# Nanobody replacements against a DUF5655 domain-containing protein

The target is a DUF5655 domain-containing protein from Archaea.

Target sequence: MKVEREFYQYYLEYRVGSQEEYGVLLARFISRICERYPMVDYRISASSNLKVVMYFGGDNEIELKYAPPPYVGEYHNTKAFLQISCKTEKLLKECLDIFKATLVECELAKGEKN

Starting nanobody, numbered sequentially along the chain like the target: QVQLQESGGGLVQAGGSLRLSCAASGSGGDDIGEGWYRQAPGKQRELLASILLRFGPKYADSVKDRFTISRDNAKNTVYLQINSLKPEDTAVYYCNSRTLDENFRAEPYWGQGTQVTVSS

Backbone model:
């Protein structure tokens, strides 16, 4: 984890099989965060690449940054990124755990259809 | 890397109970959780229960009143308590472990299964 100006950040890259899978994954993850920490704001930035930044909790204690579905580009069709920024290391670990569990939950759902 | 050993199956009368165990050994990536499945002859494997980080237990509607999943982290073991058993619960029961590698890809590991047979 990286400590900078009272924020703990984790930048991750992961793979998705389709834009639909990407959209479902993000929706589930965001929903899980919202169950615990209300979304308080969001913005869309296009300064270099199209990005969504969402803010959750009191005093924006959680920030999520990601490319909106359906973002186009070779890497963006199968490779996705997520940046999580939190005011505490404990909160960052919680958010990362939720994302990892959401990934596995999505994979379990696919296994049921095979 | 991760090896799973199910145990606790057997022959039981209808209305009875069993506690299935899934002991994990070896090392893998980031361990996210476990699930229990079953497969009856001629049927597809079905998910019964799972326990994932921060999410707590989840159950299929068909079993949620009778089955309980739990984890003993000290023993690295996941349990499935199966109560009020019926003949239609007869199946091979499998546990499944999910890890994530350094690229956040899920790597499922399966046990060999344990037979549960419920007699009338």
């Amino acid at each position: 984890m990286k400590v900078e100006r009272e924020f703990y950040q984790y930048y991750l890259e992961y793979r998705v099989g389709s834009q639909e899978e990407y959209g479902v994954l993000l929706a589930r993850f965001i929903s899980r965060i919202c169950e615990r920490y209300p979304m308080v704001d969001y913005r869309i930035s296009a300064s270099s690449n199209l990005k969504v930044v969402m803010y959750f909790g009191g005093d924006n204690e959680i920030e999520l940054k990601y490319a909106p579905p359906p973002y186009v580009g070779e890497y963006h069709n199968t490779k996705a990124f997520l940046q999580i920024s939190c005011k505490t290391e404990k909160l960052l670990k919680e958010c990362l755990d939720i994302f990892k569990a959401t990934l596995v939950e999505c994979e379990l759902a696919k296994g049921e259809k095979n | 890397q991760v090896q799973l050993q199910e145990s606790g199956g057997g022959l039981v009368q209808a209305g009875g109970s069993l506690r299935l165990s899934c002991a994990a050994s070896g090392s893998g990536g980031d361990d996210i959780g476990e699930g229990w499945y079953r497969q009856a002859p001629g049927k597809q494997r079905e998910l019964l229960a799972s326990i994932l980080l921060r999410f707590g237990p989840k159950y299929a509607d068909s079993v949620k009143d009778r089955f309980t999943i739990s984890r003993d982290n000290a023993k690295n073991t996941v349990y499935l308590q199966i109560n009020s058993l019926k003949p239609e619960d007869t199946a091979v029961y499998y546990c499944n472990s999910r890890t994530l590698d350094e690229n956040f890809r899920a790597e499922p590991y399966w046990g060999q299964g344990t037979q549960v047979t419920v007699s009338s």

All structures and binding effects here come from computation, not from experiment.

## Step 1: L100E

The modelled interface deteriorates sharply with glutamate at this CDR3 position. The binder's Leu100 rests against Lys100 on a target helix, whereas the variant cannot be placed reliably. Glutamate might seem a natural partner for lysine, but leucine probably uses the nonpolar stretch of that side chain, where a carboxylate would be costly to bury. The starting design remains the incumbent.

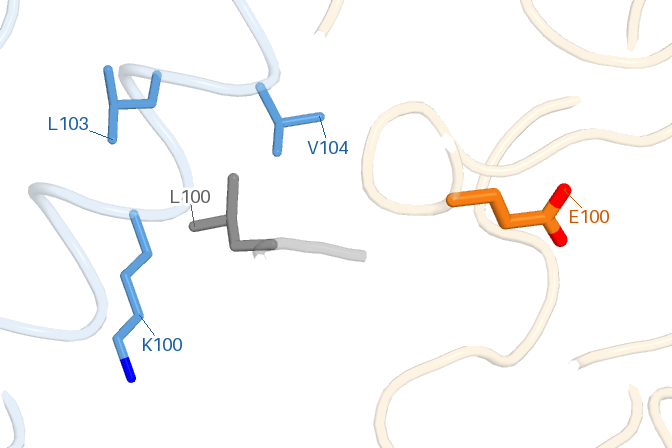
L100E laid onto the earlier pose near target Lys100, Leu103 and Val104, with the old side chain gray, the new one orange and target residues blue. Only one of the repeated predictions is pictured each time, with dashes for its possible hydrogen bonds; only those that persist from model to model count as bonds in the text.

## Step 2: E102S

This CDR3 replacement leaves the modelled interface essentially unchanged. Neither glutamate nor serine at binder position 102 holds a lasting contact with the target, which may be why shortening the side chain and removing its charge matters so little. The incumbent keeps Glu102.

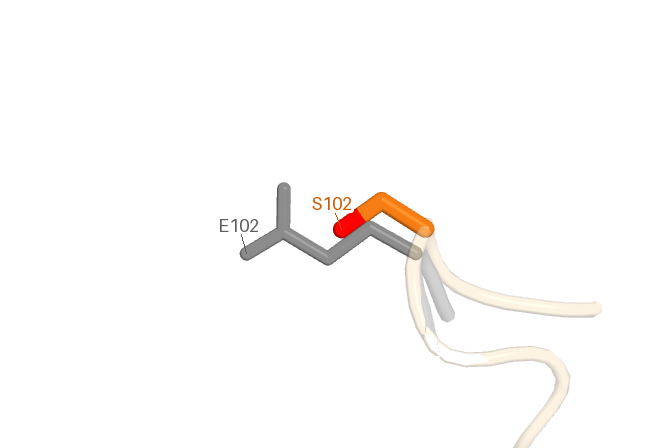
E102S, with no target residue near enough to draw.

## Step 3: R54D

With aspartate here in CDR2, the modelled interface deteriorates severely. The binder's Arg54 lies along the target's Glu94, Asp97 and Ile98, forms a salt bridge to Asp97 and makes a backbone hydrogen bond to target Arg36. The variant has no dependable pose. A short, negative side chain likely both forfeits the salt bridge and repels this acidic patch, and Arg54 stays.

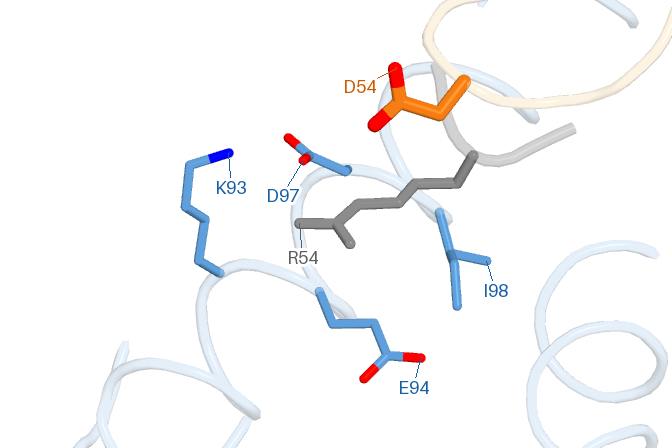
R54D beside target Lys93, Glu94, Asp97 and Ile98.

## Step 4: S50V

A large deterioration of the modelled interface follows this CDR2 replacement. The binder's Ser50 only grazes the target's Leu108, and with valine the binding geometry becomes uncertain. So faint a contact does not explain the loss, though a branched side chain might crowd its neighbours in the nanobody. Serine is retained.

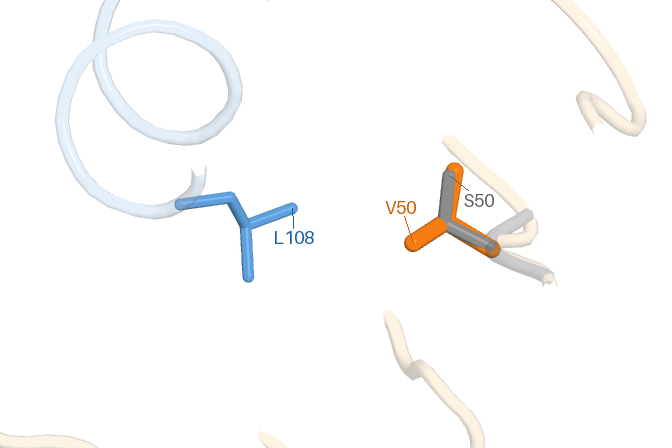
S50V laid onto the earlier pose, next to target Leu108.

## Step 5: R54H

The modelled interface deteriorates with histidine, though less than with aspartate. Arginine's contacts with target Glu94, Asp97 and Ile98 give way to an unsettled pose. Histidine is shorter and mostly neutral, so it plausibly avoids aspartate's repulsion while still failing to supply the salt bridge. The incumbent is unchanged.

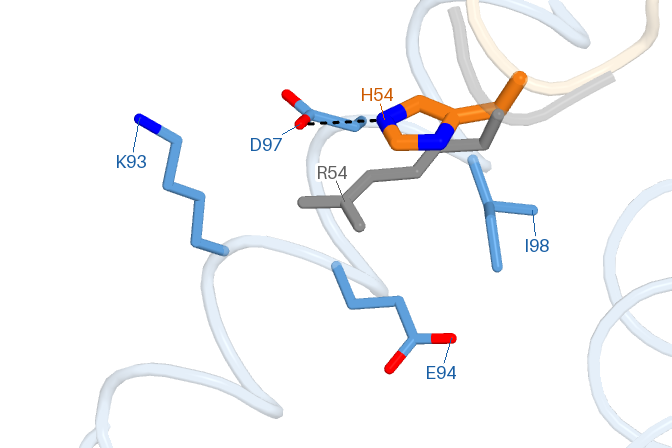
R54H with target Lys93, Glu94, Asp97 and Ile98.

## Step 6: G33Y

Tyrosine at this CDR1 position improves the modelled interface. The binder's Gly33 has no persistent contact, while Tyr33 sits against the target's Val104 and Leu108. These hydrophobic residues are about one helical turn apart, and an aromatic ring is well suited to covering both.

There is a cost in CDR2: Arg54 loses its backbone hydrogen bond to target Arg36, and both Arg54 and Phe55 lose touch with target Ile98. The new nonpolar coverage apparently outweighs that, and the G33Y variant becomes the incumbent.

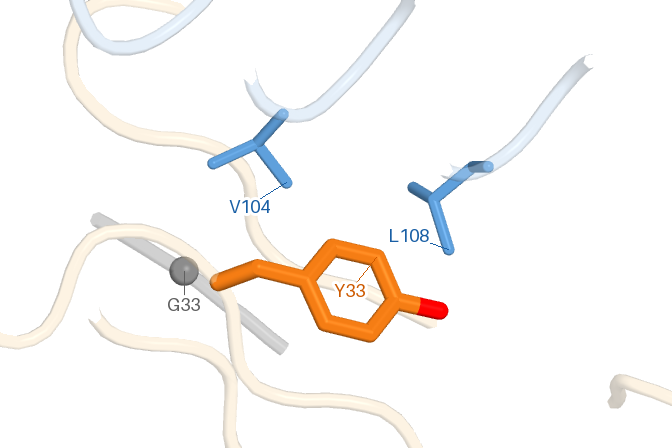
G33Y alongside target Val104 and Leu108.

## Step 7: L52I

Swapping leucine for its isomer in CDR2 makes the modelled interface deteriorate. In the incumbent, Leu52 contacts the target's Ala101, Val104 and Glu105. Ile52 keeps Ala101 and Glu105 but misses Val104, and the binder's Ala106 also comes away from target Glu107. Isoleucine branches closer to the backbone, so shape probably matters here as well as hydrophobicity. Leu52 stays.

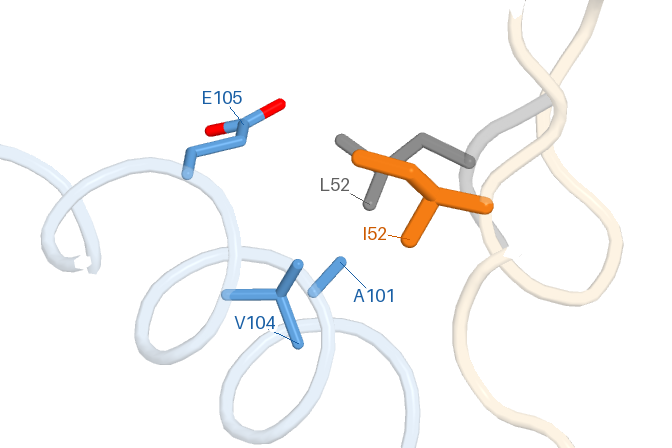
L52I facing target Ala101, Val104 and Glu105.

## Step 8: I32W

The modelled interface deteriorates greatly when this CDR1 residue becomes tryptophan. The binder's Ile32 fits against the target's Lys100 and Val104, but no trustworthy arrangement emerges with Trp32. The double ring may be too large for a position so close to the helix. The replacement is dropped.

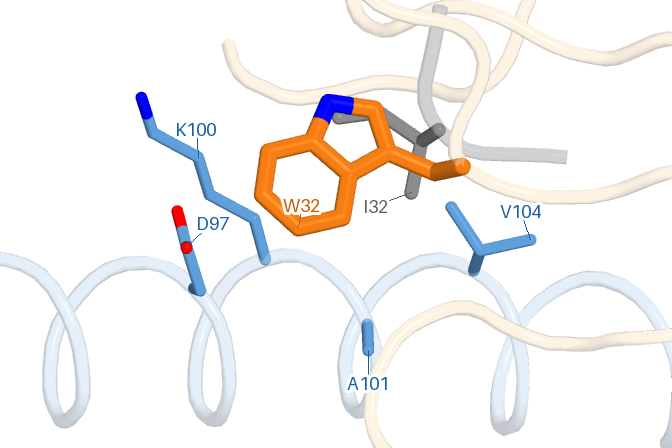
I32W near target Asp97, Lys100, Ala101 and Val104.

## Step 9: R98G

Removing this CDR3 side chain brings a steep deterioration in the modelled interface. The binder's Arg98 lies across target Val104 and Leu108, whereas Gly98 merely brushes Val104. The binder's Leu52 loses Val104 too, and new contacts from its Ile32 to target Ala101 and its Phe55 to target Ile98 do not compensate.

Arginine's long carbon chain appears to serve as a cover for the hydrophobic patch. Glycine uncovers it and may also loosen the loop, so the incumbent keeps Arg98.

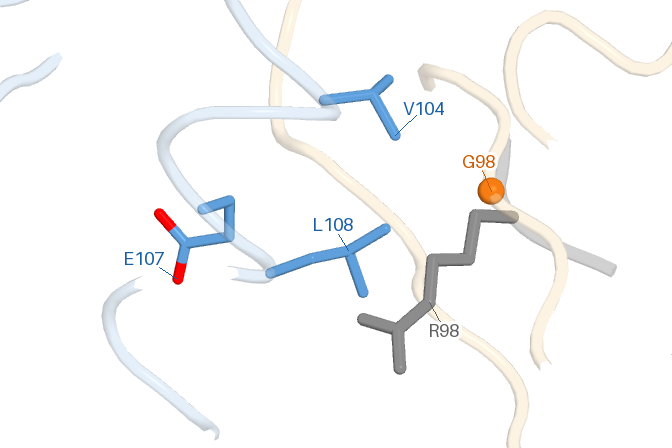
R98G by target Val104, Glu107 and Leu108.

## Step 10: I32F

Phenylalanine also makes the modelled interface deteriorate heavily. Ile32's fit against target Lys100 and Val104 is again replaced by an uncertain pose. Since both aromatic residues fare badly, the likely reading is that this spot suits a compact aliphatic side chain, even though the next binder position takes tyrosine well. Ile32 remains.

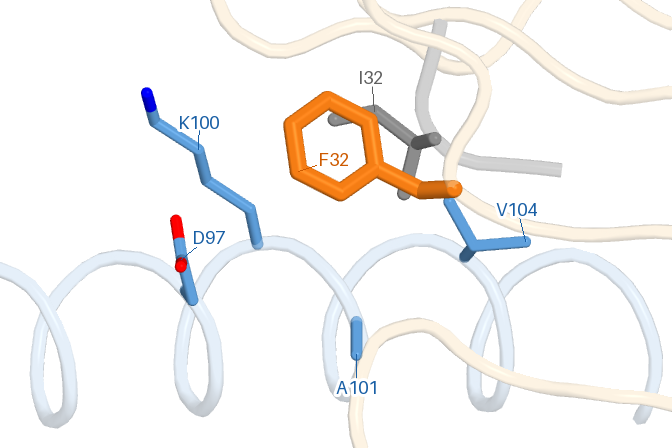
I32F shown with target Asp97, Lys100, Ala101 and Val104.

## Step 11: R105G

Glycine at this CDR3 position causes the modelled interface to deteriorate drastically. The binder's Arg105 makes only glancing contact with the target's Arg15 and Glu107, yet the variant has no well-defined placement. Those contacts are too slight to explain the result. Arginine may help shape the loop or complement nearby negative charge, and it is kept.

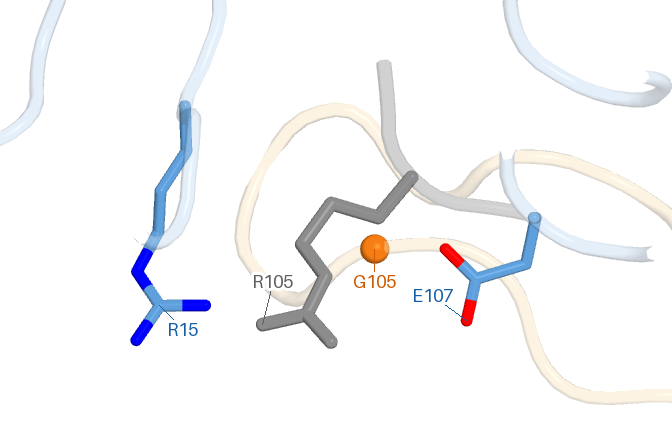
R105G superimposed on the earlier pose, near target Arg15 and Glu107.

## Step 12: N103V

For this CDR3 replacement, the modelled interface deteriorates by a wide margin. The binder's Asn103 just skims target Tyr14 and Arg15, and the valine variant cannot be positioned with confidence. Again the contacts offer little explanation. Asparagine can adopt turn geometries that valine disfavors, which could matter beside the binder's Phe104, a residue that meets target Leu12, Lys100 and Leu103. Asn103 stays.

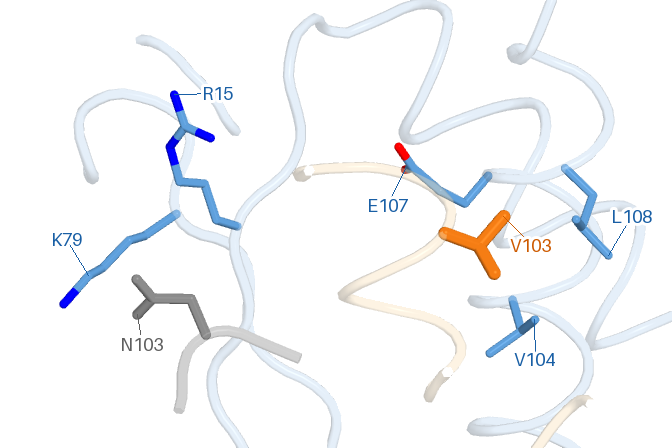
N103V superimposed on the earlier pose, with target Arg15, Lys79, Val104, Glu107 and Leu108.

## Step 13: F55L

With leucine at this CDR2 position, the modelled interface improves. Like Phe55, Leu55 contacts the target's Arg32 and Ala101, so the visible changes lie elsewhere. The binder's Ile32 gains target Ala101, its Arg54 recovers target Ile98, and its Lys58 forms a salt bridge with target Glu105, although its Ala106 loses target Glu107.

A smaller hydrophobic side chain may let the neighbouring residues settle more closely onto the helix. The new incumbent carries G33Y+F55L.

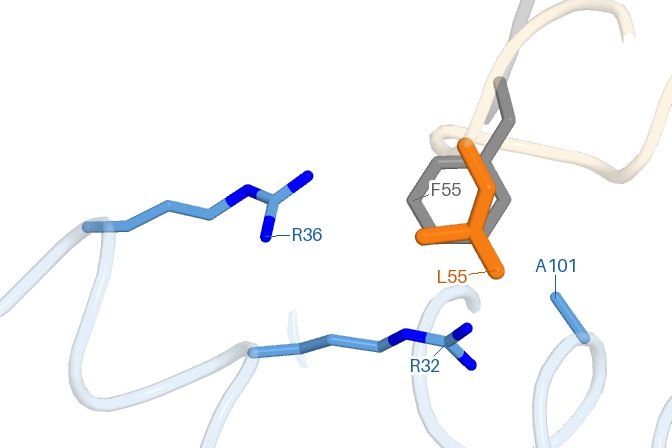
F55L next to target Arg32, Arg36 and Ala101.

## Step 14: R105L

The modelled interface deteriorates strongly with leucine in this part of CDR3. The binder's Arg105 now only brushes target Arg15, and Leu105 leaves the pose unresolved. Because leucine fares as poorly as glycine, added backbone flexibility cannot be the whole story. Arginine's charge or polar reach may matter, but the contacts do not show how. Arg105 is retained.

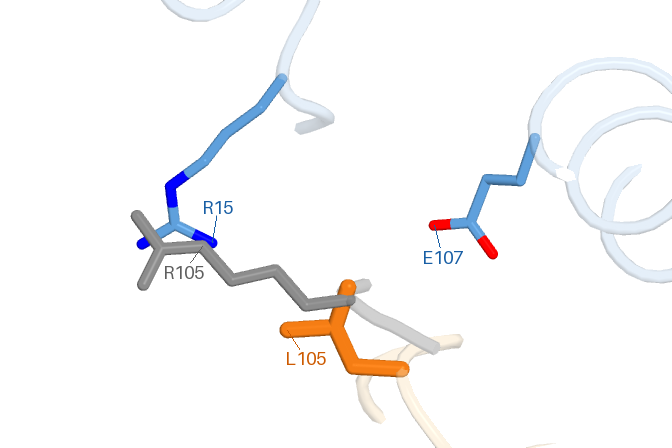
R105L in the vicinity of target Arg15 and Glu107.

## Step 15: R54P

Proline in CDR2 produces a major deterioration of the modelled interface. Pro54 still touches the target's Asp97 and Ile98, but it lacks the incumbent's salt bridge to Asp97, contact with Glu94 and backbone hydrogen bond to Arg36. The binder's Leu53 also loses target Asp97.

Proline may distort the loop, but what it shares with aspartate and histidine is the absence of a long, positive side chain. That is the simplest explanation for all three results, and Arg54 stays.

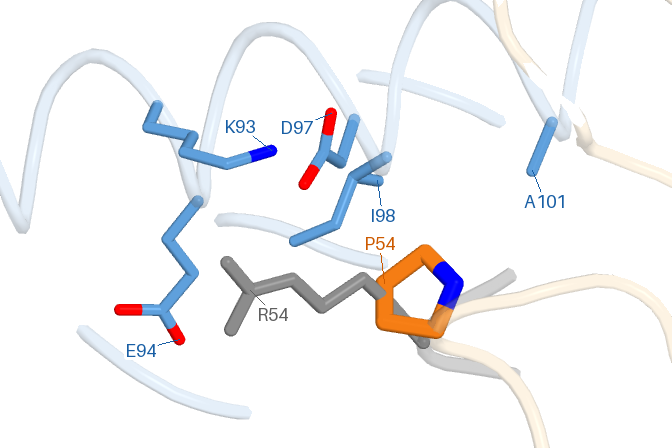
R54P with target Lys93, Glu94, Asp97, Ile98 and Ala101.

## Step 16: D31I

This CDR1 replacement improves the modelled interface. Neither Asp31 nor Ile31 of the binder keeps a regular contact with the target. Elsewhere, the binder's Ala106 gains a backbone hydrogen bond to target Glu107, while its Asp30 loses a salt bridge to target Lys100. The effect seems indirect, perhaps through loop shape or reduced negative charge, and the contacts do not settle which. Ile31 joins the incumbent.

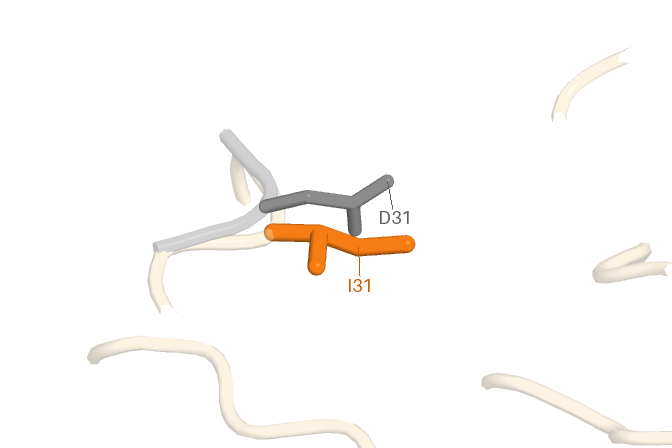
D31I, with no target residue within drawing range.

## The resulting design: D31I+G33Y+F55L

The best design overall carries D31I+G33Y+F55L. Its modelled interface improves greatly on the starting one and is predicted with confidence.

Final sequence: QVQLQESGGGLVQAGGSLRLSCAASGSGGDIIYEGWYRQAPGKQRELLASILLRLGPKYADSVKDRFTISRDNAKNTVYLQINSLKPEDTAVYYCNSRTLDENFRAEPYWGQGTQVTVSS

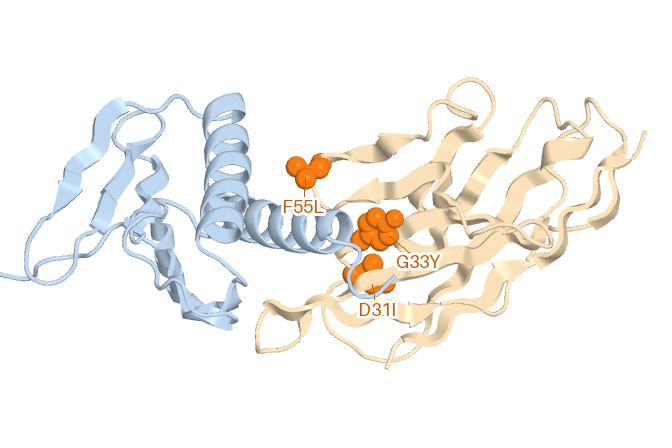
The whole final complex, with the target pale blue, the binder pale orange and side chains that differ from the start as orange spheres.

## What this target wants from a binder

The predictions favor close nonpolar coverage of the target's helical face at Lys100, Ala101, Val104 and Leu108. On the binder, that means a compact Ile32, an aromatic Tyr33, leucines at 52 and 100, and the long side chain of Arg98. Leucine is preferred over phenylalanine at binder position 55, against target Arg32 and Ala101. The binder's Phe104 extends the interface to target Leu12 and Leu103, though no step tests it.

Around that surface, the predictions favor a long, positive side chain at binder position 54 to pair with target Asp97. The final model also pairs the binder's Lys58 with target Glu105, despite the like charge of target Arg32 nearby, and has a backbone hydrogen bond from binder Ala106 to target Glu107.

On the binder, the predictions argue against aromatics at 32, isoleucine at 52, glycine at 98, glutamate at 100, and aspartate, histidine or proline at 54. They also favor keeping Ser50, Asn103 and Arg105, and prefer isoleucine to aspartate at 31, even though these positions make little or no direct contact with the target.